# Designing an antibody Fv against a bacterial XRE family transcriptional regulator

Target sequence: MSVTVNNRFAVLLAEKRVKERRNISLQEVAKGTGISRQSLYAWENNDVHRFDDVIINALCQYFGIKPGELFEYIEDETPPPAKKKK

Starting Fv: VH: QVQLVQSGGGVVQPRRSLRLSCAASGFTLIRHKMHWVRQAPGKGLEWVAVINRYSGSKYYADSVKGRFTVSRDNSKNTLYLQMNSLRAEDTSVYYCARELSYRAGGFRRKRFLDTWGQGTLVTVSS VL: QPVLTQPPSASGSPGQRVTISCSGSSSNFDSSNVNWYQQLPGTAPKLLIYSNNYRLSGVPDRFSGSKSGTSASLAISGLQSEDEAVYYCAAYPSNPPNIYVFGGGTKLTVL

The two are predicted to dock like this:
């Protein structure tokens, strides 16, 4: 089992959508944070390889959280059993 | 045991609507991207739609955009595809599929459709 | 819409080796992220290989995947009659994001 850095953007967005009882679009998040939609797609998909403090600051301000609440260090999803090339 | 069980297909006339269901067991639906993929008789696979994990952001193939809506009901652990304004070319077997997203210490996330439903036939004919 | 291209058919005799190609535009597909699916007649597709060369447990080791540049390949050695199926490659394009693309499929006939 491998433990890895994950971001909580998708969870935080889901929580905000529930709290505000509306479907907040990624376009709205982009306007509220100044982050490009392409970057937000990568955050939502947990597919960010490099972390920019400008983006981290914007997300923390947008969600009202500290940087430590934006990340977690947990076991990744359990993969299907597989073999790779030698 | 991860399983997807589909229902809701049938024969419908053009311009009518139909809703497909895909009930998940052995995993929590909201934790995964969920896809719809279709296959016209004698033809290849065509990706149709996805709903993102947690957030519920939705994306569609150009061929169905504006007519189809993917959704889920988390209390029933069930994925749906609402198909409106149906056309003859929408005739297909429709599959739901779970995306698994896995990194395991690698640099790039590996993403693939690891579990598929059994398929549901939709026939649009006059 | 992005496209992945496969030959429409392939064939081989029992015991032989067959290779099925999958190519897309270099600007839109990373060949390191190609997945392969098998569809036996009358059944749902099933995943064989993900991320080029990760073969699922239970898939015979005569199935293998590889890549070169923008092109990916599925190789089947020691062909058997039960390998007769349609094989699909699939990948996530970089643009547009968040969609999935299948190749047109390759119908494999075992002679």
């Amino acid at each position: 089992m491998s433990v890895t850095v994950n971001n909580r953007f998708a969870v935080l967005l889901a929580e905000k959508r529930v709290k505000e009882r509306r479907n907040i679009s990624l376009q709205e998040v982009a306007k509220g944070t100044g982050i490009s939609r392409q970057s937000l797609y990568a955050w939502e998909n947990n597919d960010v390889h490099r972390f920019d403090d400008v983006i981290i600051n914007a997300l923390c301000q947008y969600f009202g959280i500290k940087p430590g609440e934006l990340f977690e260090y947990i076991e990744d999803e359990t993969p299907p059993p597989a073999k790779k090339k030698k | 045991q991860v399983q997807l069980v589909q229902s809701g297909g049938g024969v419908v006339q053009p311009r009518r609507s139909l809703r497909l269901s895909c009930a998940a067991s052995g995993f929590t639906l909201i934790r995964h991207k969920m896809h719809w993929v279709r296959q016209a008789p004698g033809k290849g696979l065509e990706w149709v739609a996805v709903i993102n994990r947690y957030s519920g952001s939705k994306y569609y193939a150009d061929s169905v955009k504006g007519r189809f809506t993917v959704s889920r009901d988390n209390s029933k652990n069930t994925l749906y595809l609402q198909m409106n304004s149906l056309r003859a070319e929408d005739t297909s077997v429709y599959y739901c599929a779970r995306e698994l997203s896995y990194r395991a210490g690698g640099f790039r996330r590996k993403r693939f459709l690891d579990t598929w439903g059994q398929g549901t036939l939709v026939t649009v004919s006059s | 819409q992005p496209v992945l291209t496969q030959p429409p058919s392939a064939s081989g005799s029992p015991g032989q080796r067959v290779t099925i190609s999958c190519s897309g535009s270099s600007s839109n597909f990373d060949s390191s992220n190609v997945n392969w699916y098998q569809q036996l007649p009358g059944t749902a597709p099933k995943l064989l290989i993900y991320s080029n060369n990760y073969r699922l447990s239970g898939v015979p080791d005569r199935f293998s995947g590889s890549k070169s540049g923008t092109s990916a390949s599925l190789a089947i050695s020691g062909l058997q009659s039960e390998d007769e199926a349609v094989y699909y490659c699939a990948a996530y394009p970089s643009n547009p994001p968040n969609i999935y693309v299948f190749g047109g499929g390759t119908k494999l006939t075992v002679l």

The site includes helical surfaces around target Ala10 and Tyr41, a loop from Asn46 to Arg50, and a tail running from acidic Asp76 and Glu77 through prolines to lysines. CDR-H2 and CDR-L3 face the helices, CDR-H3 spans the loop and early tail, and CDR-L2 follows the tail's end.

Numbering is sequential along each chain. Antibody residues are marked VH or VL, and unmarked residues belong to the target. All structures and binding effects here are computed rather than measured. Each mutant is built on and compared with the current lead, initially the starting Fv.

## VL Y54I

With VL Y54I, predicted binding is essentially unchanged. VL Tyr54 in CDR-L2 rests against Lys84, whereas isoleucine only grazes Ala82. The ring seems dispensable, and the starting Fv remains the lead.

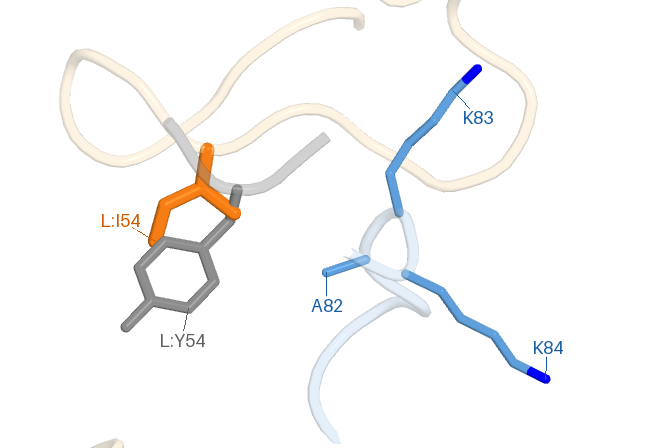
VL Y54I near Ala82, Lys83 and Lys84, with the old side chain gray, the new one orange and target residues blue. Only one of the repeated predictions is pictured each time, with dashes for its possible hydrogen bonds; the discussion ignores those that don't recur across predictions.

## VH F107T

VH F107T leaves predicted affinity about the same and is not kept. In CDR-H3, a backbone hydrogen bond to His49 gives way to a marginal contact, suggesting that neither this bond nor the ring contributes much here.

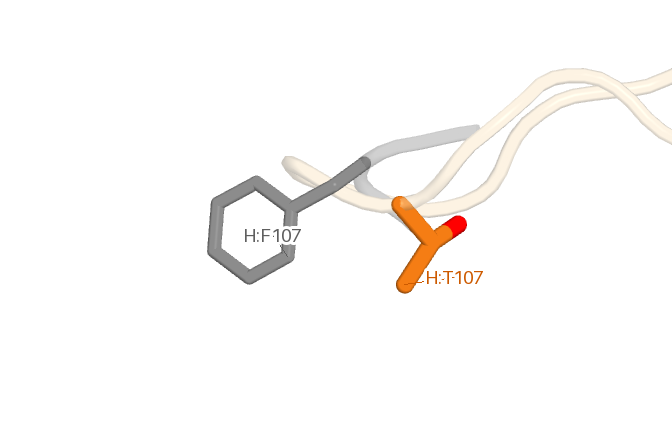
VH F107T, with no target residue near enough to draw.

## VH K33Y and VL Y54D

Together, VH K33Y and VL Y54D are predicted to impair binding severely. They replace the CDR-H1 lysine that hydrogen-bonds to Asn45 and the tyrosine against Lys84. The mutant cannot be placed reliably, and either swap could be responsible.

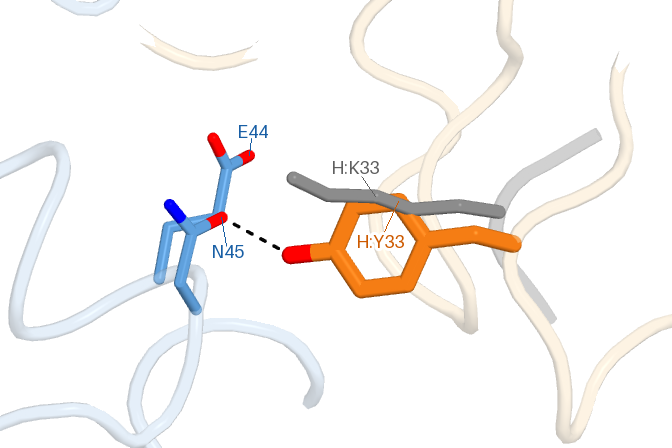
VH K33Y beside Glu44 and Asn45.

## VH S57H and VH R109Q

The VH S57H and R109Q mutant is predicted to bind far worse, with an uncertain pose. In the lead, VH Ser57 hydrogen-bonds to Glu44, while VH Arg109 lies against Asp47 and forms a salt bridge with Asp76. Histidine may crowd the first site, and neutral glutamine cannot supply the second site's charge.

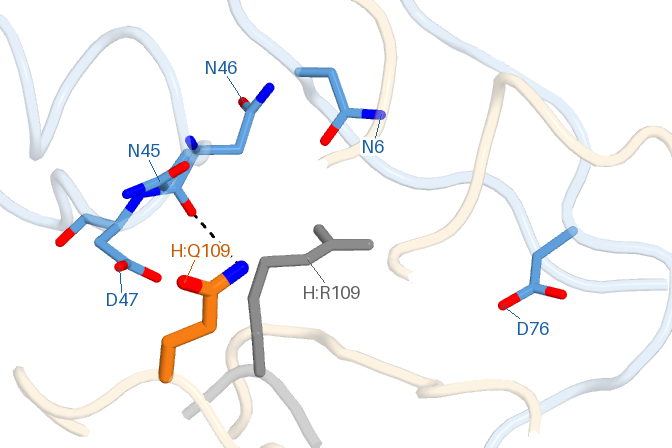
VH R109Q among Asn6, Asn45, Asn46, Asp47 and Asp76.

## VH R109Y and VL Y54E

Predicted binding is greatly reduced by VH R109Y with VL Y54E, and no dependable pose emerges. Losing the arginine's bridge to Asp76 is a plausible cause, but replacing the ring on Lys84 with an acid may also matter.

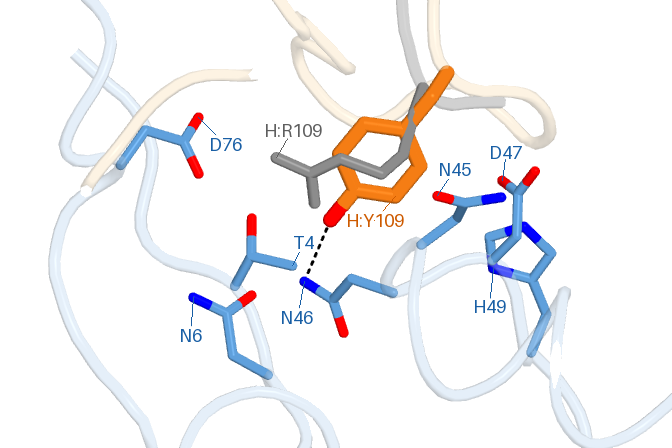
VH R109Y with nearby Asn46, Asp47, His49 and Asp76.

## VH R53G and VH S101T

VH R53G plus S101T gives much lower predicted affinity and an unresolved binding mode. Glycine removes the side chain that bonds to the Glu44 backbone. Threonine adds branching where VH Ser101 binds Glu77 through its own backbone. Either could disturb loop shape.

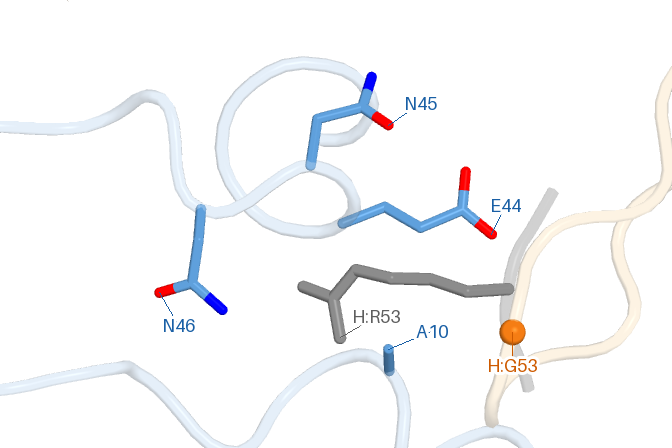
VH R53G near Ala10, Glu44, Asn45 and Asn46.

## VH R53E and VH Y54D

The modelled interface deteriorates with VH R53E and Y54D. These CDR-H2 swaps replace the donor to the Glu44 backbone and the ring covering Ala10 and Val11. Two acids near Glu44 may be repelled, though the pose is too uncertain to show this.

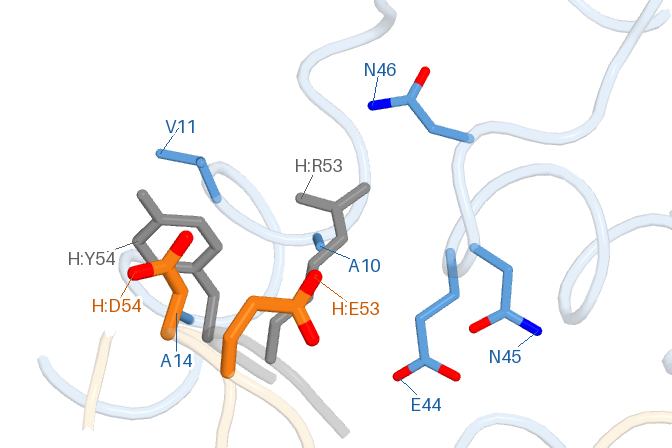
VH R53E and Y54D near Ala10, Val11 and Glu44.

## VL S94L and VL N95D

VL S94L with N95D is predicted to improve binding. Neither original CDR-L3 residue holds a steady contact. Now VL Asp95 hydrogen-bonds to Gln38, VL Leu94 brushes it, and VL Pro96 settles against Tyr41, although VH Arg111 loses its salt bridge to Asp47.

Closer engagement of this helix may explain the gain, which cannot be assigned to either swap. Both enter the current lead.

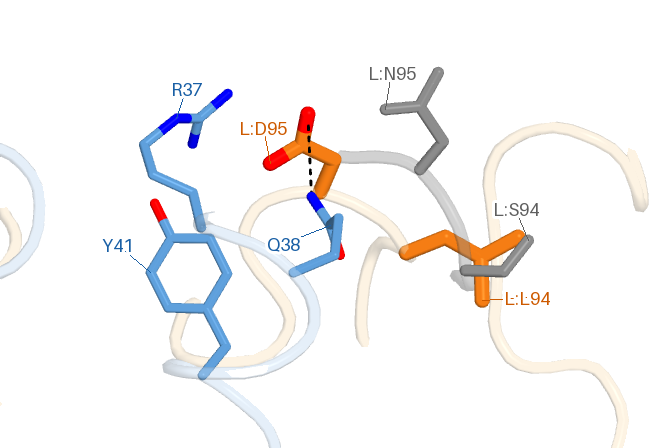
VL S94L and N95D facing Arg37, Gln38 and Tyr41.

## VH Y54R

VH Y54R is predicted to bind much worse. Arginine keeps the tyrosine's contact with Val11, gives up Ala10 and forms a salt bridge with Glu72. Meanwhile, VL Asp95 loses Gln38 and VL Pro96 loses Tyr41. These distant losses may outweigh the new charge pair, and the lead stands.

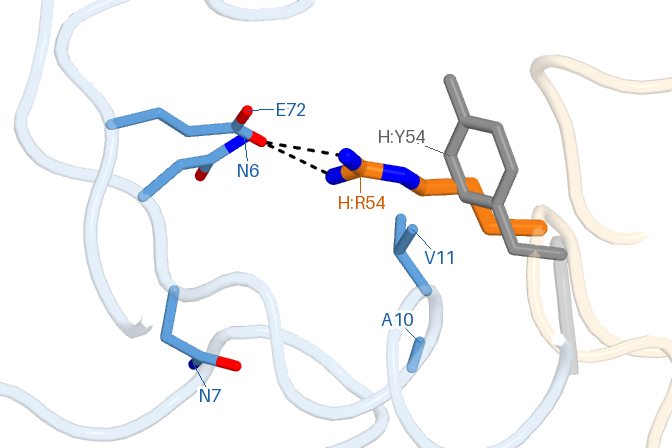
VH Y54R near Ala10, Val11 and Glu72.

## VH S57E and VH Y59R

Combining VH S57E and Y59R sharply lowers predicted affinity. In the current lead, VH Ser57 hydrogen-bonds to both Arg17 and Glu44. Glutamate instead lies against Leu26 and Tyr41, with its charge close to Glu44, which probably repels it. VH Arg59 retains little of the tyrosine's packing on Tyr41, and the same two CDR-L3 contacts disappear.

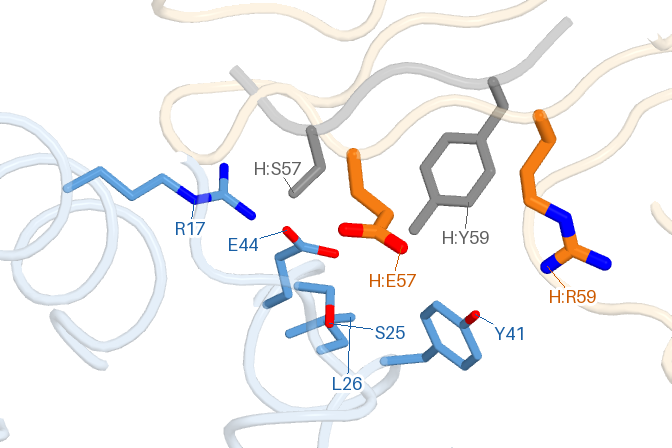
VH S57E and Y59R among Arg17, Leu26, Tyr41 and Glu44.

## VL D95T and VL P97N

With VL D95T and P97N, predicted binding is reduced. Threonine drops the hydrogen bond to Gln38, and asparagine only skims Tyr41, where proline packed. VL Pro96 also leaves Tyr41 and VL Asn98 loses its bond to Asn45, suggesting that CDR-L3 loosens as a whole.

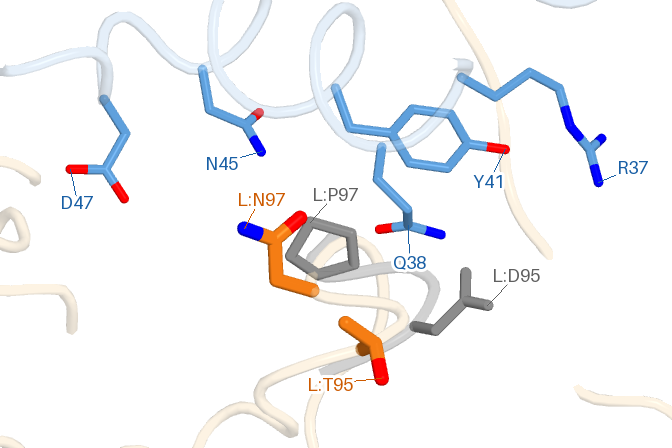
VL D95T and P97N near Gln38, Tyr41 and Asn45.

## VH K33Q and VH Y54R

The modelled interface improves with VH K33Q and Y54R. VH Gln33 makes only a faint contact with Asn45, where lysine hydrogen-bonded. VH Arg54 again touches Val11 and pairs with Glu72, but this time the CDR-L3 contacts with Gln38 and Tyr41 survive.

Since Y54R alone fares poorly on the same lead, K33Q makes the difference in this combination. Perhaps removing one positive charge accommodates another, though the contacts do not establish why. Both swaps are carried forward.

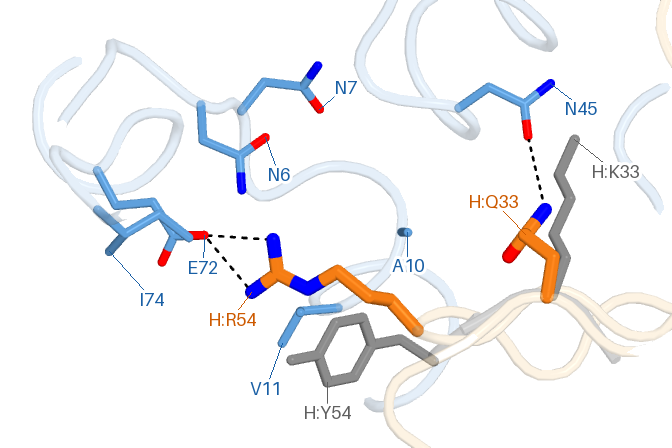
VH K33Q and Y54R with Val11, Asn45 and Glu72.

## VH S57N

VH S57N is predicted to impair binding markedly. Asparagine preserves serine's hydrogen bonds to Arg17 and Glu44, yet VH Asn52 loses contact with Glu44 and Asn45, and VH Ser55 loses its bond to Glu44. The larger side chain probably displaces its neighbors, a reading consistent with the histidine and glutamate mutants.

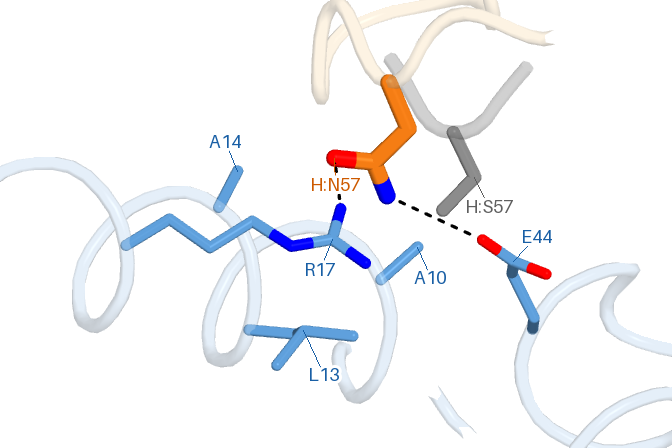
VH S57N beside Arg17 and Glu44.

## VH S55A and VH R103Y

Predicted affinity is far lower for VH S55A with R103Y, and the pose is unreliable. Alanine lacks the hydroxyl that bonds to Glu44. Tyrosine replaces an arginine that packs and hydrogen-bonds with His49 while its backbone binds Asp76. The two effects cannot be separated.

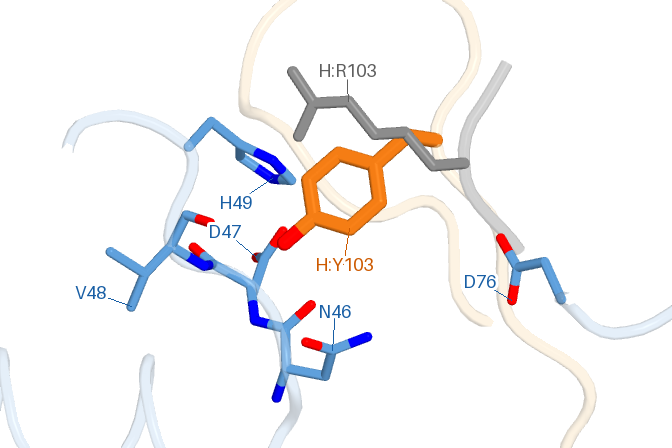
VH R103Y laid onto the earlier design's pose, near Asn46, His49 and Asp76.

## VH N52D and VL P97V

VH N52D with VL P97V is predicted to bind far worse, leaving no convincing pose. VH Asn52 lies against Glu44 and bonds to Asn45, so aspartate could bring like charges together. Valine may also reshape CDR-L3 where proline meets Tyr41.

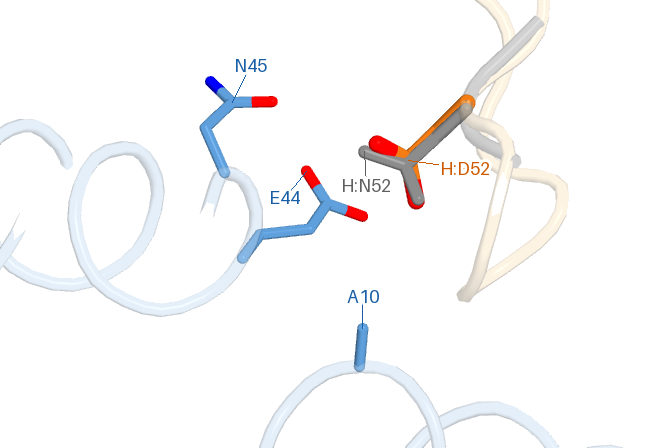
VH N52D laid onto the earlier design's pose, near Ala10, Glu44 and Asn45.

## VH R108F and VL Y50E

Predicted binding drops steeply with VH R108F and VL Y50E, and placement is doubtful. Phenylalanine removes a positive charge loosely adjoining Asp47 and His49. Glutamate replaces a framework ring resting on Pro80 and Ala82, nonpolar partners that should suit an acid poorly.

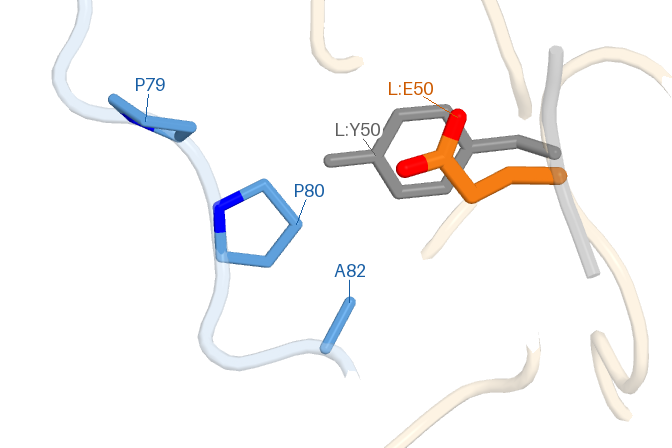
VL Y50E beside Pro79, Pro80 and Ala82.

## VL P97D

VL P97D is predicted to bind better and becomes the current lead. It trades proline's packing on Tyr41 for a salt bridge with Arg37, while VL Leu94 gains contacts with Ala42 and Asp47. Charge probably matters, since neutral asparagine and valine cannot form this bridge, though both were tried only alongside other swaps.

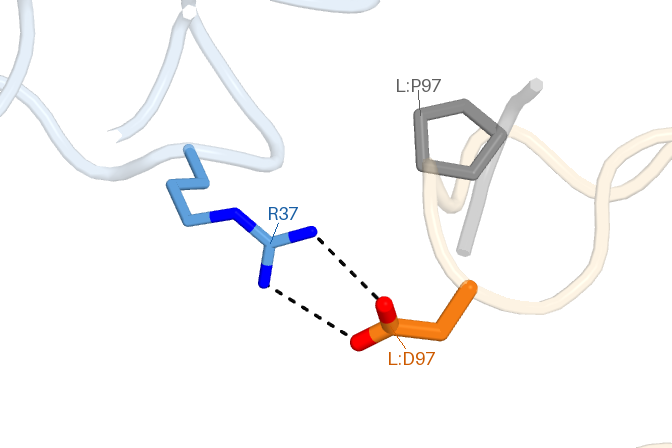
VL P97D with Arg37, the old binder laid onto the new pose.

## VH R108G

VH R108G lowers predicted affinity and is not kept. In the current lead, VH Arg108 packs against Asp47 and forms a salt bridge with it. Glycine scarcely reaches the target, and VH Phe107 loses its backbone bond to His49. Lost charge and added loop flexibility may both contribute.

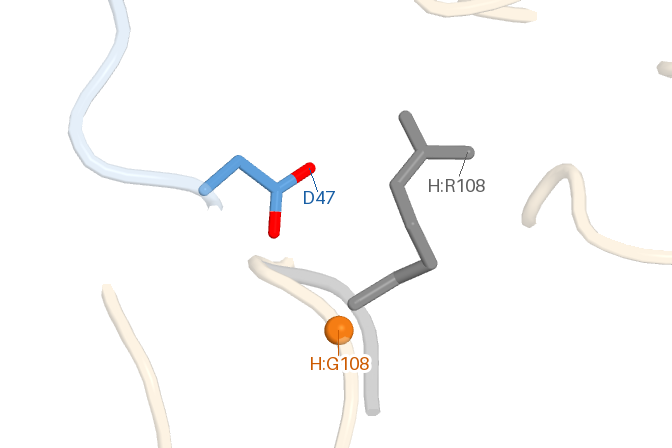
VH R108G beside Asp47.

## The resulting Fv

The best design carries VH K33Q and Y54R with VL S94L, N95D and P97D. It is predicted to bind far better than the starting Fv, with a confidently modelled interface.

Final Fv: VH: QVQLVQSGGGVVQPRRSLRLSCAASGFTLIRHQMHWVRQAPGKGLEWVAVINRRSGSKYYADSVKGRFTVSRDNSKNTLYLQMNSLRAEDTSVYYCARELSYRAGGFRRKRFLDTWGQGTLVTVSS VL: QPVLTQPPSASGSPGQRVTISCSGSSSNFDSSNVNWYQQLPGTAPKLLIYSNNYRLSGVPDRFSGSKSGTSASLAISGLQSEDEAVYYCAAYPLDPDNIYVFGGGTKLTVL

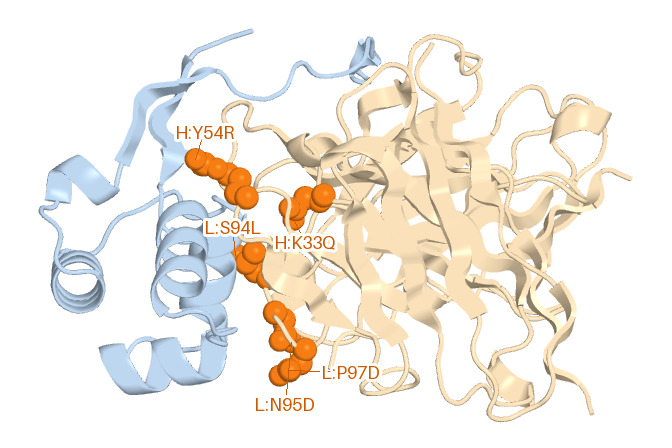
The final complex, with the target pale blue, the Fv pale orange and side chains differing from the start as orange spheres.

## What this target wants from a binder

The predictions favor matching charge locally. An acid at VL 97 meets Arg37, while arginines at VH 108 and 109 meet Asp47 and Asp76. Arginine at VH 54 reaches Glu72, but is favored only with glutamine at VH 33.

Around Glu44, the models favor small hydroxyl side chains at VH 55 and especially VH 57. Tyr41 is covered by VH Tyr59 and by VL Leu94, Pro96 and Ile99, with VL Leu94 best kept alongside VL Asp95. The tail's prolines take nonpolar packing from VH Leu100, Tyr102 and Phe112 and VL Tyr50 and Leu56, while CDR-L2 pairs with the tail backbone.

The predictions argue against enlarging VH 57, placing acids near Glu44 or stripping arginines from CDR-H3, although much of that evidence comes from paired swaps. A new salt bridge is expected to help only when the rest of the interface stays seated.